A tryptophan on one of the target's strands offered its broad indole ring to the binder, with helices and further strands making up the site around it. The target was a bacterial virulence factor domain-containing protein, and the binder a helical miniprotein of 92 residues. All structures and outcomes here were computed, so every verdict on binding reflects a predicted interface rather than a measurement.

Target sequence: MAEYKILYWKDIPAQIKVFEGRRPISYPLPTIFQEEIDRIAMEQGILDSNKYLEYWHWTERAERNGTAAEVINALVKEFEEKFPNL

Starting binder: QSEEEEEVKRASEEIISLLREGGDAEEAFKEANKIKEKLSDSQLRKVARNLAEWYKRNRGEVSKKQLFLLVLVINILIDDDEIVAKFLRMLQ

The predicted pose of the binder on its target:
């Protein structure tokens, strides 16, 4: 069992934390997700407003069977399936 | 004690230098996780404060990419969501 939570900007994931030891460890998403956040923020005119900072949020903690590495790989694969044209 | 303060200063300077020199997300994650492994929660909060203060002093010169990386780093270093929210409000 690995416990985790996900940092989103709006509906786009940016960081995964895994609670495996004394402290959670942070893992990045593929760079294309950062590029998508930048694209959406520009397209919607958010780049120069406090709204950019307001859209960051963490999910509640969740659990998934597997090691931290297995859970990270599964989560990233699922995100890539949600955003297939990235 | 003095060594602890020097570690906070060094860690803060390392992150700021990375942001100024145009580091990418992979570099930011690697450096932030390394710092988190070495410092106490109290020291990490001081690093995050230093980063937020750096942003406020340099707001006109900080790019959106640098702000994105700063937010990611603060969220790596600080595990308490309420404390993160406090630091993000400082950036506003």
């Amino acid at each position: 069992m690995a416990e985790y939570k996900i940092l989103y900007w709006k509906d786009i994931p940016a960081q995964i934390k895994v609670f495996e030891g004394r402290r959670p460890i942070s893992y990045p998403l593929p760079t294309i997700f950062q590029e998508e956040i930048d694209r959406i923020a520009m397209e919607q005119g958010i780049l120069d407003s406090n709204k950019y900072l307001e859209y960051w949020h963490w999910t509640e903690r969740a659990e998934r069977n597997g090691t931290a590495a297995e859970v990270i790989n599964a989560l990233v694969k699922e995100f890539e399936e949600k955003f297939p044209n990235l | 004690q003095s060594e602890e303060e020097e570690e906070v200063k060094r860690a803060s300077e390392e992150i700021i230098s990375l942001l100024r020199e145009g580091g990418d997300a992979e570099e930011a994650f690697k450096e932030a996780n390394k710092i988190k492994e070495k410092l106490s929660d109290s020291q990490l909060r001081k690093v995050a404060r230093n980063l937020a203060e750096w942003y406020k002093r340099n707001r006109g010169e900080v790019s959106k990419k640098q702000l994105f990386l700063l937010v990611l780093v603060i969220n790596i270093l600080i595990d308490d969501d309420e404390i993160v929210a406090k630091f993000l409000r400082m950036l506003q």

That tryptophan was W56. The binder's fourth helix lay across it with F68, V71 and L72, and reached the target's Y52 and L53 with L67. The binder's second helix ran along the target's R23 to P28, while its D41, D79 and D81 paired with the target's R23, K17 and K5, respectively. Each step made a single substitution in the baseline, the best design up to that point.

The first step was D79F, at a binder loop aspartate that formed a salt bridge with the target's K17 and rested against P24. The result was a poorer predicted binder. The phenylalanine lay against the target's R23 and P24 but could not pair with the lysine, and the binder's F29 lost several contacts as well. The new nonpolar contact probably did not repay the lost charge pair.

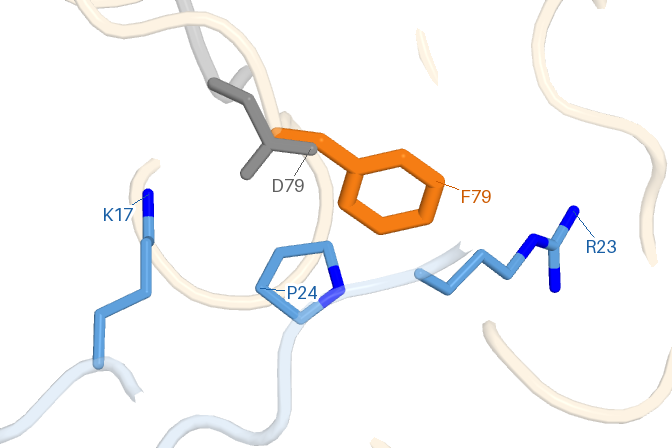
D79F beside the target's K17, R23 and P24, with the old side chain in gray, the new one in orange and target residues in blue. Each close-up shows one of several predicted models, with close polar atoms joined by dashes; the text counts only contacts that most of the models share.

S40L replaced a loop serine that only grazed the target's R23. Predicted binding stayed about the same. The leucine made no more of the arginine than the serine had, so its added bulk apparently found no use.

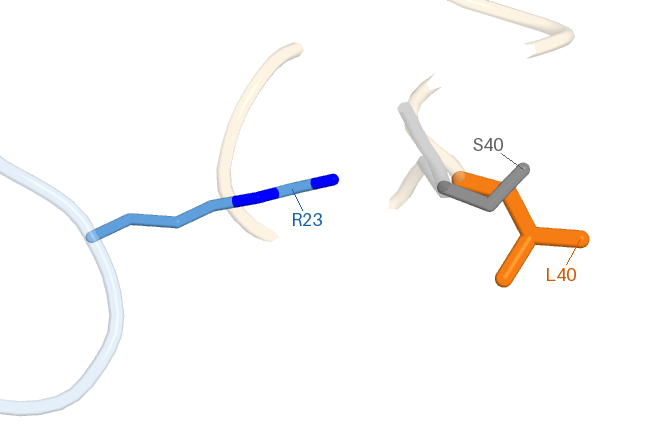
S40L near the target's R23.

Next came F68Q in the fourth helix, where the ring had rested on the target's Q34 and W56. This brought a predicted gain, and Q68 entered the baseline. The glutamine kept both neighbors, reached I37, and hydrogen-bonded to the target's D38 and the backbone of Q34. The spot was partly polar, and an amide could likely satisfy groups that a phenyl ring merely covered. The gain came even though the binder's F29 gave up the target's Q15, S26 and Y27 for Q34.

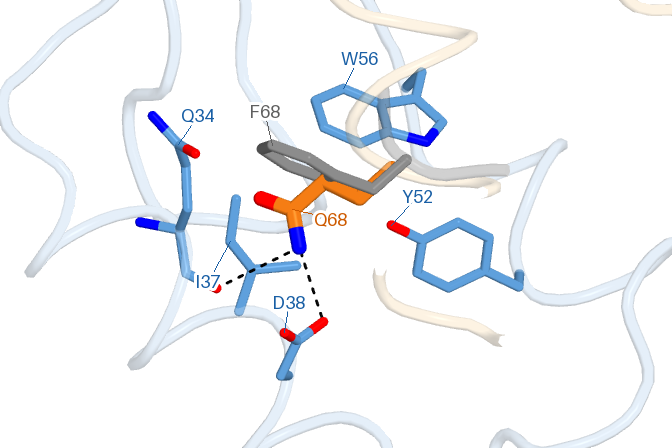
F68Q among the target's Q34, I37, D38, Y52 and W56.

N33R lengthened a second-helix side chain that, in this baseline, had only slight contact with the target's S26. The design was neither a better nor a poorer predicted binder. The arginine merely brushed the target's S26 and P28, finding no acidic partner for its charge.

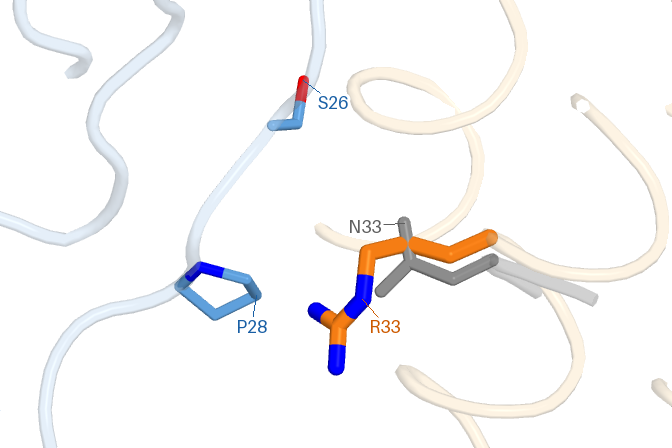
N33R with the target's S26 and P28.

K65W put an indole in place of a lysine that just reached the target's D38. The prediction hardly moved. The tryptophan spread over the target's Q34, E35 and D38, but the binder's Q68 lost its hydrogen bond to D38, and the two effects may have cancelled.

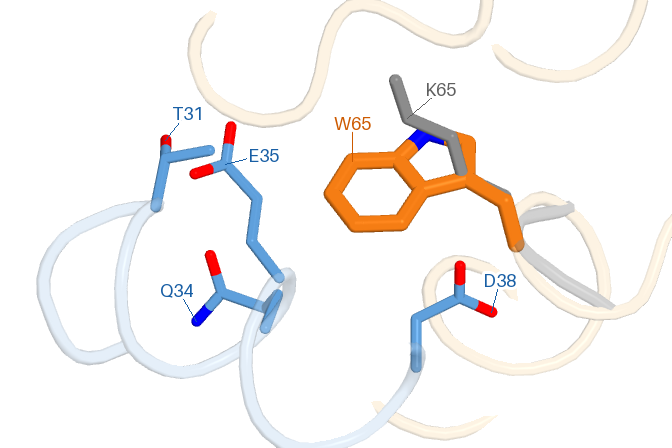
K65W beside the target's T31, Q34, E35 and D38.

With L67F, the substitution fell on the leucine that sat against the target's Y52 and L53. The variant was a better predicted binder and became the baseline, now carrying F67 and Q68. The phenylalanine touched the same residues, and its larger, flatter surface plausibly fitted the tyrosine and leucine more fully. The binder's F29 also returned to the target's Q15, S26 and Y27, which may have contributed, while K64 lost its hydrogen bonds to the target's L47 and S49.

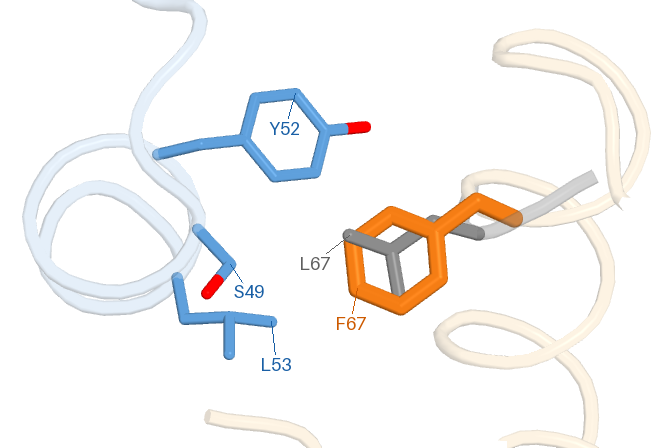
L67F with the target's S49, Y52 and L53.

K36T shortened a second-helix lysine that hydrogen-bonded to the backbone of the target's P24 and, through its own backbone, to R23, while sitting close to the like charge of K17. A large predicted loss followed. The threonine scarcely reached R23, and the binder's L39 and D41 also lost their bonds to that arginine. The lysine seemed to help hold this edge of the interface together, which outweighed any relief from repulsion.

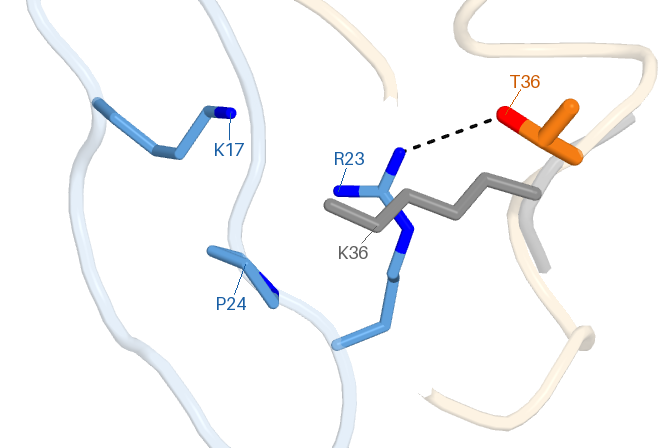
K36T near the target's K17, R23 and P24.

K65A returned to the lysine at the fringe of the target's D38, this time trimming it to a methyl group. There was no appreciable predicted change. The alanine remained in marginal contact with D38. With lysine, tryptophan and alanine faring alike, the position appeared to contribute little.

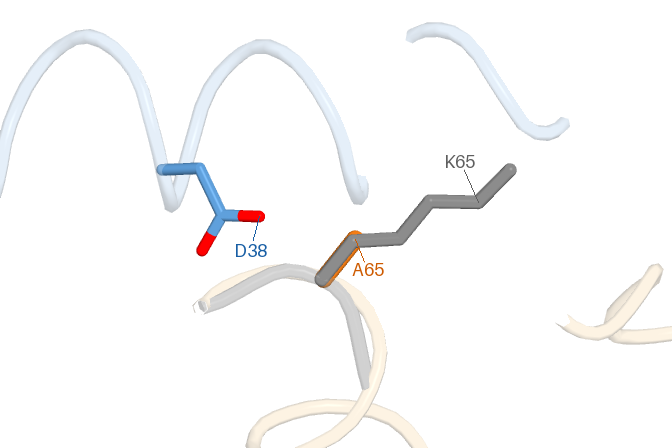
K65A beside the target's D38.

N75F altered an asparagine that lay against the target's L7 and W58, with a hydrogen bond to W58 and a backbone bond to K17. Predicted binding held level. The ring kept those neighbors and added W56, but gave up the hydrogen bond to W58, and the binder's D81 lost its salt bridge with the target's K5. It looked like an even trade of polar contacts for nonpolar surface.

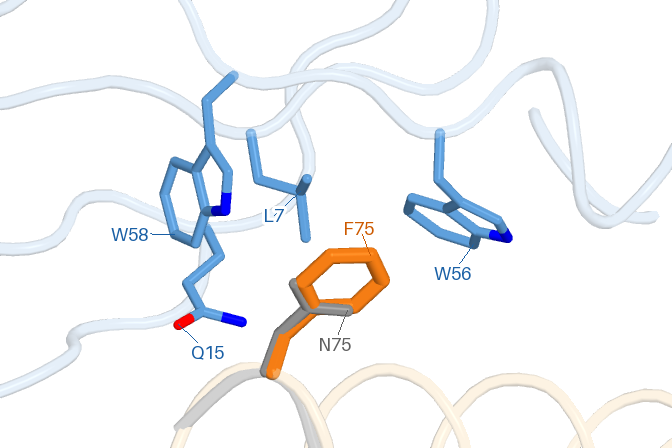
N75F among the target's L7, Q15, W56 and W58.

E82K reversed a charge in the fifth helix, at a residue with no consistent contact with the target. It gave neither a predicted gain nor a loss. The lysine found no partner either, presumably being too far away to matter.

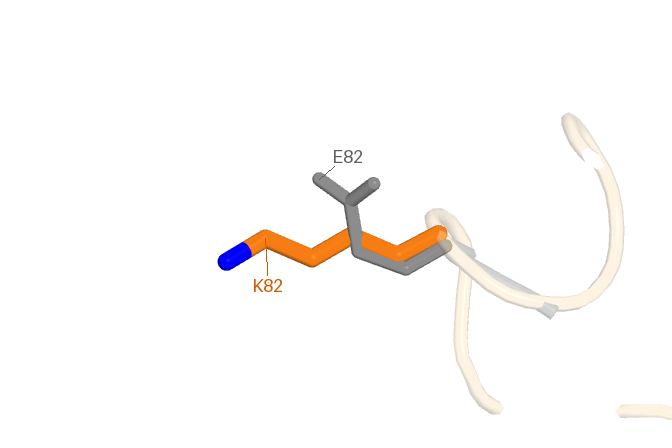
E82K, with no target residue close enough to be drawn.

F67M exchanged the ring lying on the target's Y52 and L53 for a flexible chain. This made a poorer predicted binder. The methionine kept Y52 but let go of L53, and the binder's F29 again came away from the target's Q15, S26 and Y27. Since leucine had also fared worse than phenylalanine, the patch seemed to want a broad, rigid ring as well as hydrophobicity.

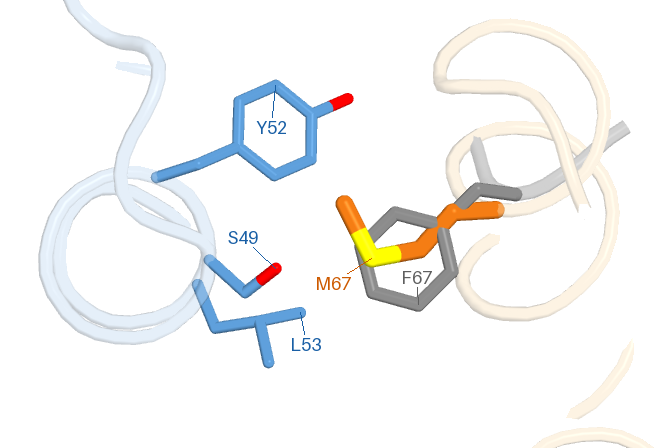
F67M with the target's S49, Y52 and L53.

K64L addressed a lysine that by now only skimmed the target's D38 and L47. The design came out about even with the baseline in predicted binding. The leucine did settle against the target's D38, M42 and Y52, and the contacts did not explain why this brought no benefit.

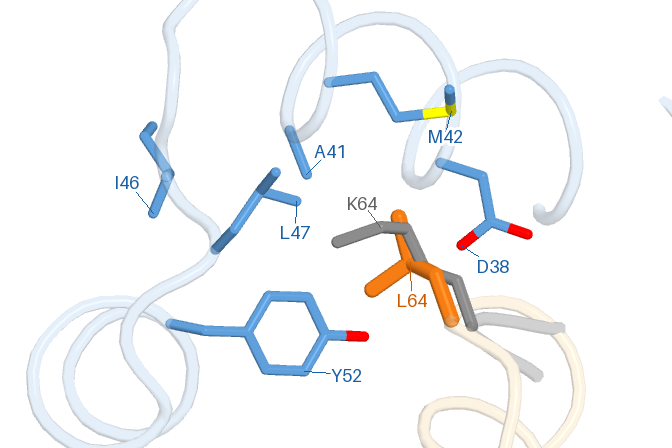
K64L among the target's D38, A41, M42, I46, L47 and Y52.

F29V cut down the second-helix ring that spanned the target's Q15, S26, Y27 and P28. The outcome was a predicted loss. The valine held on to S26 and P28 alone; although still hydrophobic, it was probably too short to cover this stretch of the strands.

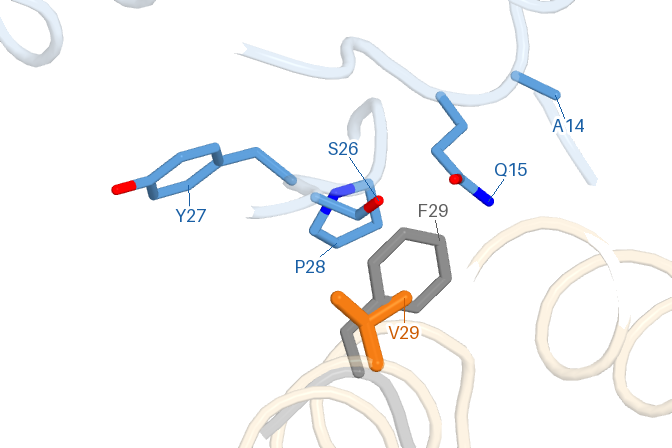
F29V with the target's A14, Q15, S26, Y27 and P28.

I76A removed most of an isoleucine that leaned on the target's S26. Predicted binding was essentially unchanged. The alanine made only glancing contact with the target's Q15, K17 and S26, while the binder's L72 picked up the target's A14 and Q34. Either the isoleucine had added little or small adjustments nearby made up for it.

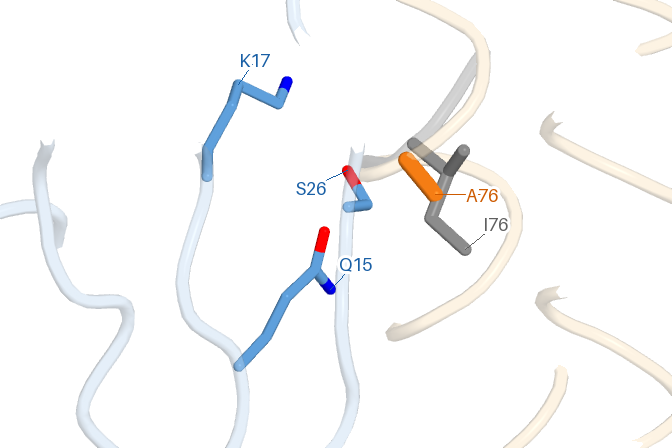
I76A near the target's Q15, K17 and S26.

At the binder's C-terminus, Q92A took away a glutamine that touched and hydrogen-bonded to the target's N50. This too left the prediction about where it had been. The alanine was only loosely near N50 and L53, suggesting that a hydrogen bond from a chain end, probably mobile and exposed, was worth little.

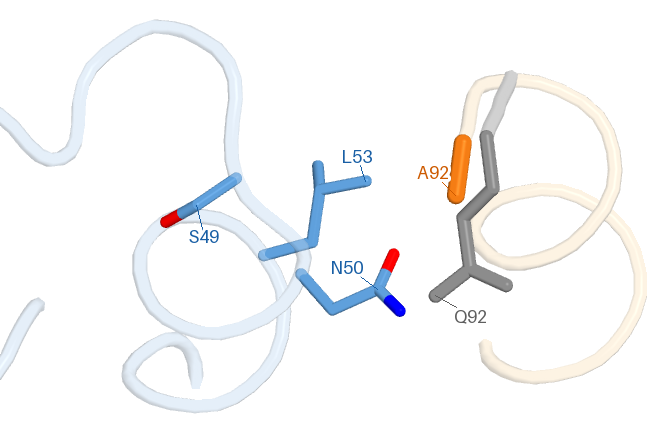
Q92A beside the target's S49, N50 and L53.

F29R placed a long, charged side chain where the phenylalanine had covered the target's Q15 and S26 to P28. The variant was a far poorer predicted binder. The pose shifted, with the arginine hydrogen-bonding to the backbone of the target's L29 and lying against T31, and the binder's N33 and K36 lost their bonds to the target's S26 and R23. Taken with the valine result, this suggested that the patch needed a large, uncharged ring to keep the second helix seated.

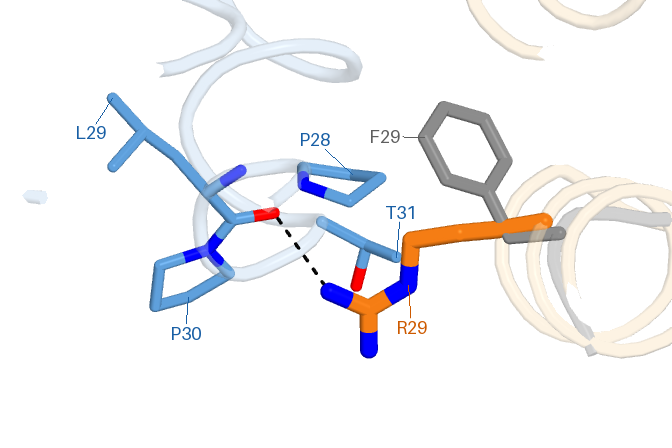
F29R with the target's P28, L29, P30 and T31, the old binder laid onto the new pose.

K36V substituted a small hydrophobic residue for the lysine bonded to the target's R23 and P24. The predicted loss was large. Like threonine, valine was left with only a faint contact to R23, and here the binder's Q68 also lost its hold on the target's Q34 and I37. Both replacements were short and β-branched, so lost reach was a likely cause, though their poorer fit to a helix could also have played a part.

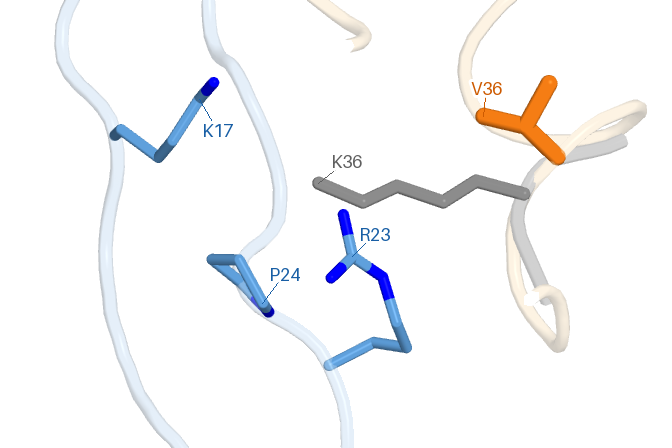
K36V near the target's K17, R23 and P24.

The best design overall carried F68Q and L67F, and was a better predicted binder than the start, with a confidently modelled interface.

Final binder: QSEEEEEVKRASEEIISLLREGGDAEEAFKEANKIKEKLSDSQLRKVARNLAEWYKRNRGEVSKKQFQLLVLVINILIDDDEIVAKFLRMLQ

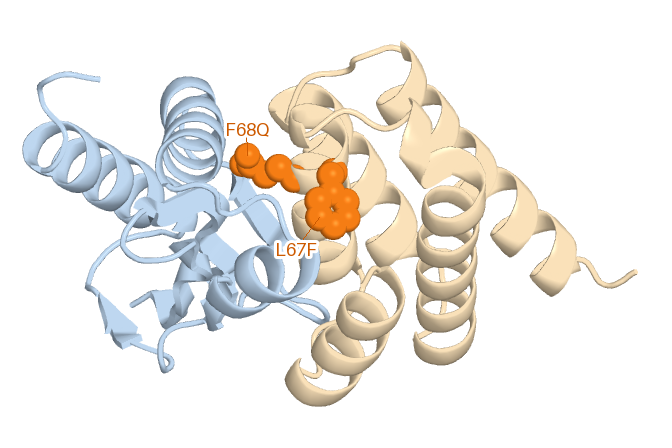
The whole final complex, with the target in pale blue, the binder in pale orange and the side chains that differed from the start as orange spheres.

For this target, the predictions favored aromatic rings at binder position 67, against the target's Y52 and L53, and at position 29, across its Q15 and S26 to P28. Between those patches they favored glutamine at 68, which could lie on the target's W56 while hydrogen-bonding to Q34 and D38. At the edge they favored a long lysine at 36, reaching the backbone of the target's R23–P24 loop, and an aspartate at 79 to pair with the target's K17. The binder's V71 and L72 also covered W56, and its D41 and D81 formed salt bridges, but these were never varied.

The changes to avoid, by the same predictions, were short β-branched residues at 36, a small or charged residue at 29, a flexible or smaller aliphatic chain at 67, and a ring in place of the acid at 79. Binder positions 33, 40, 64, 65, 75, 76, 82 and 92 tolerated the substitutions tried, and extra hydrophobic contact at 64, 65 or 75 brought no predicted gain.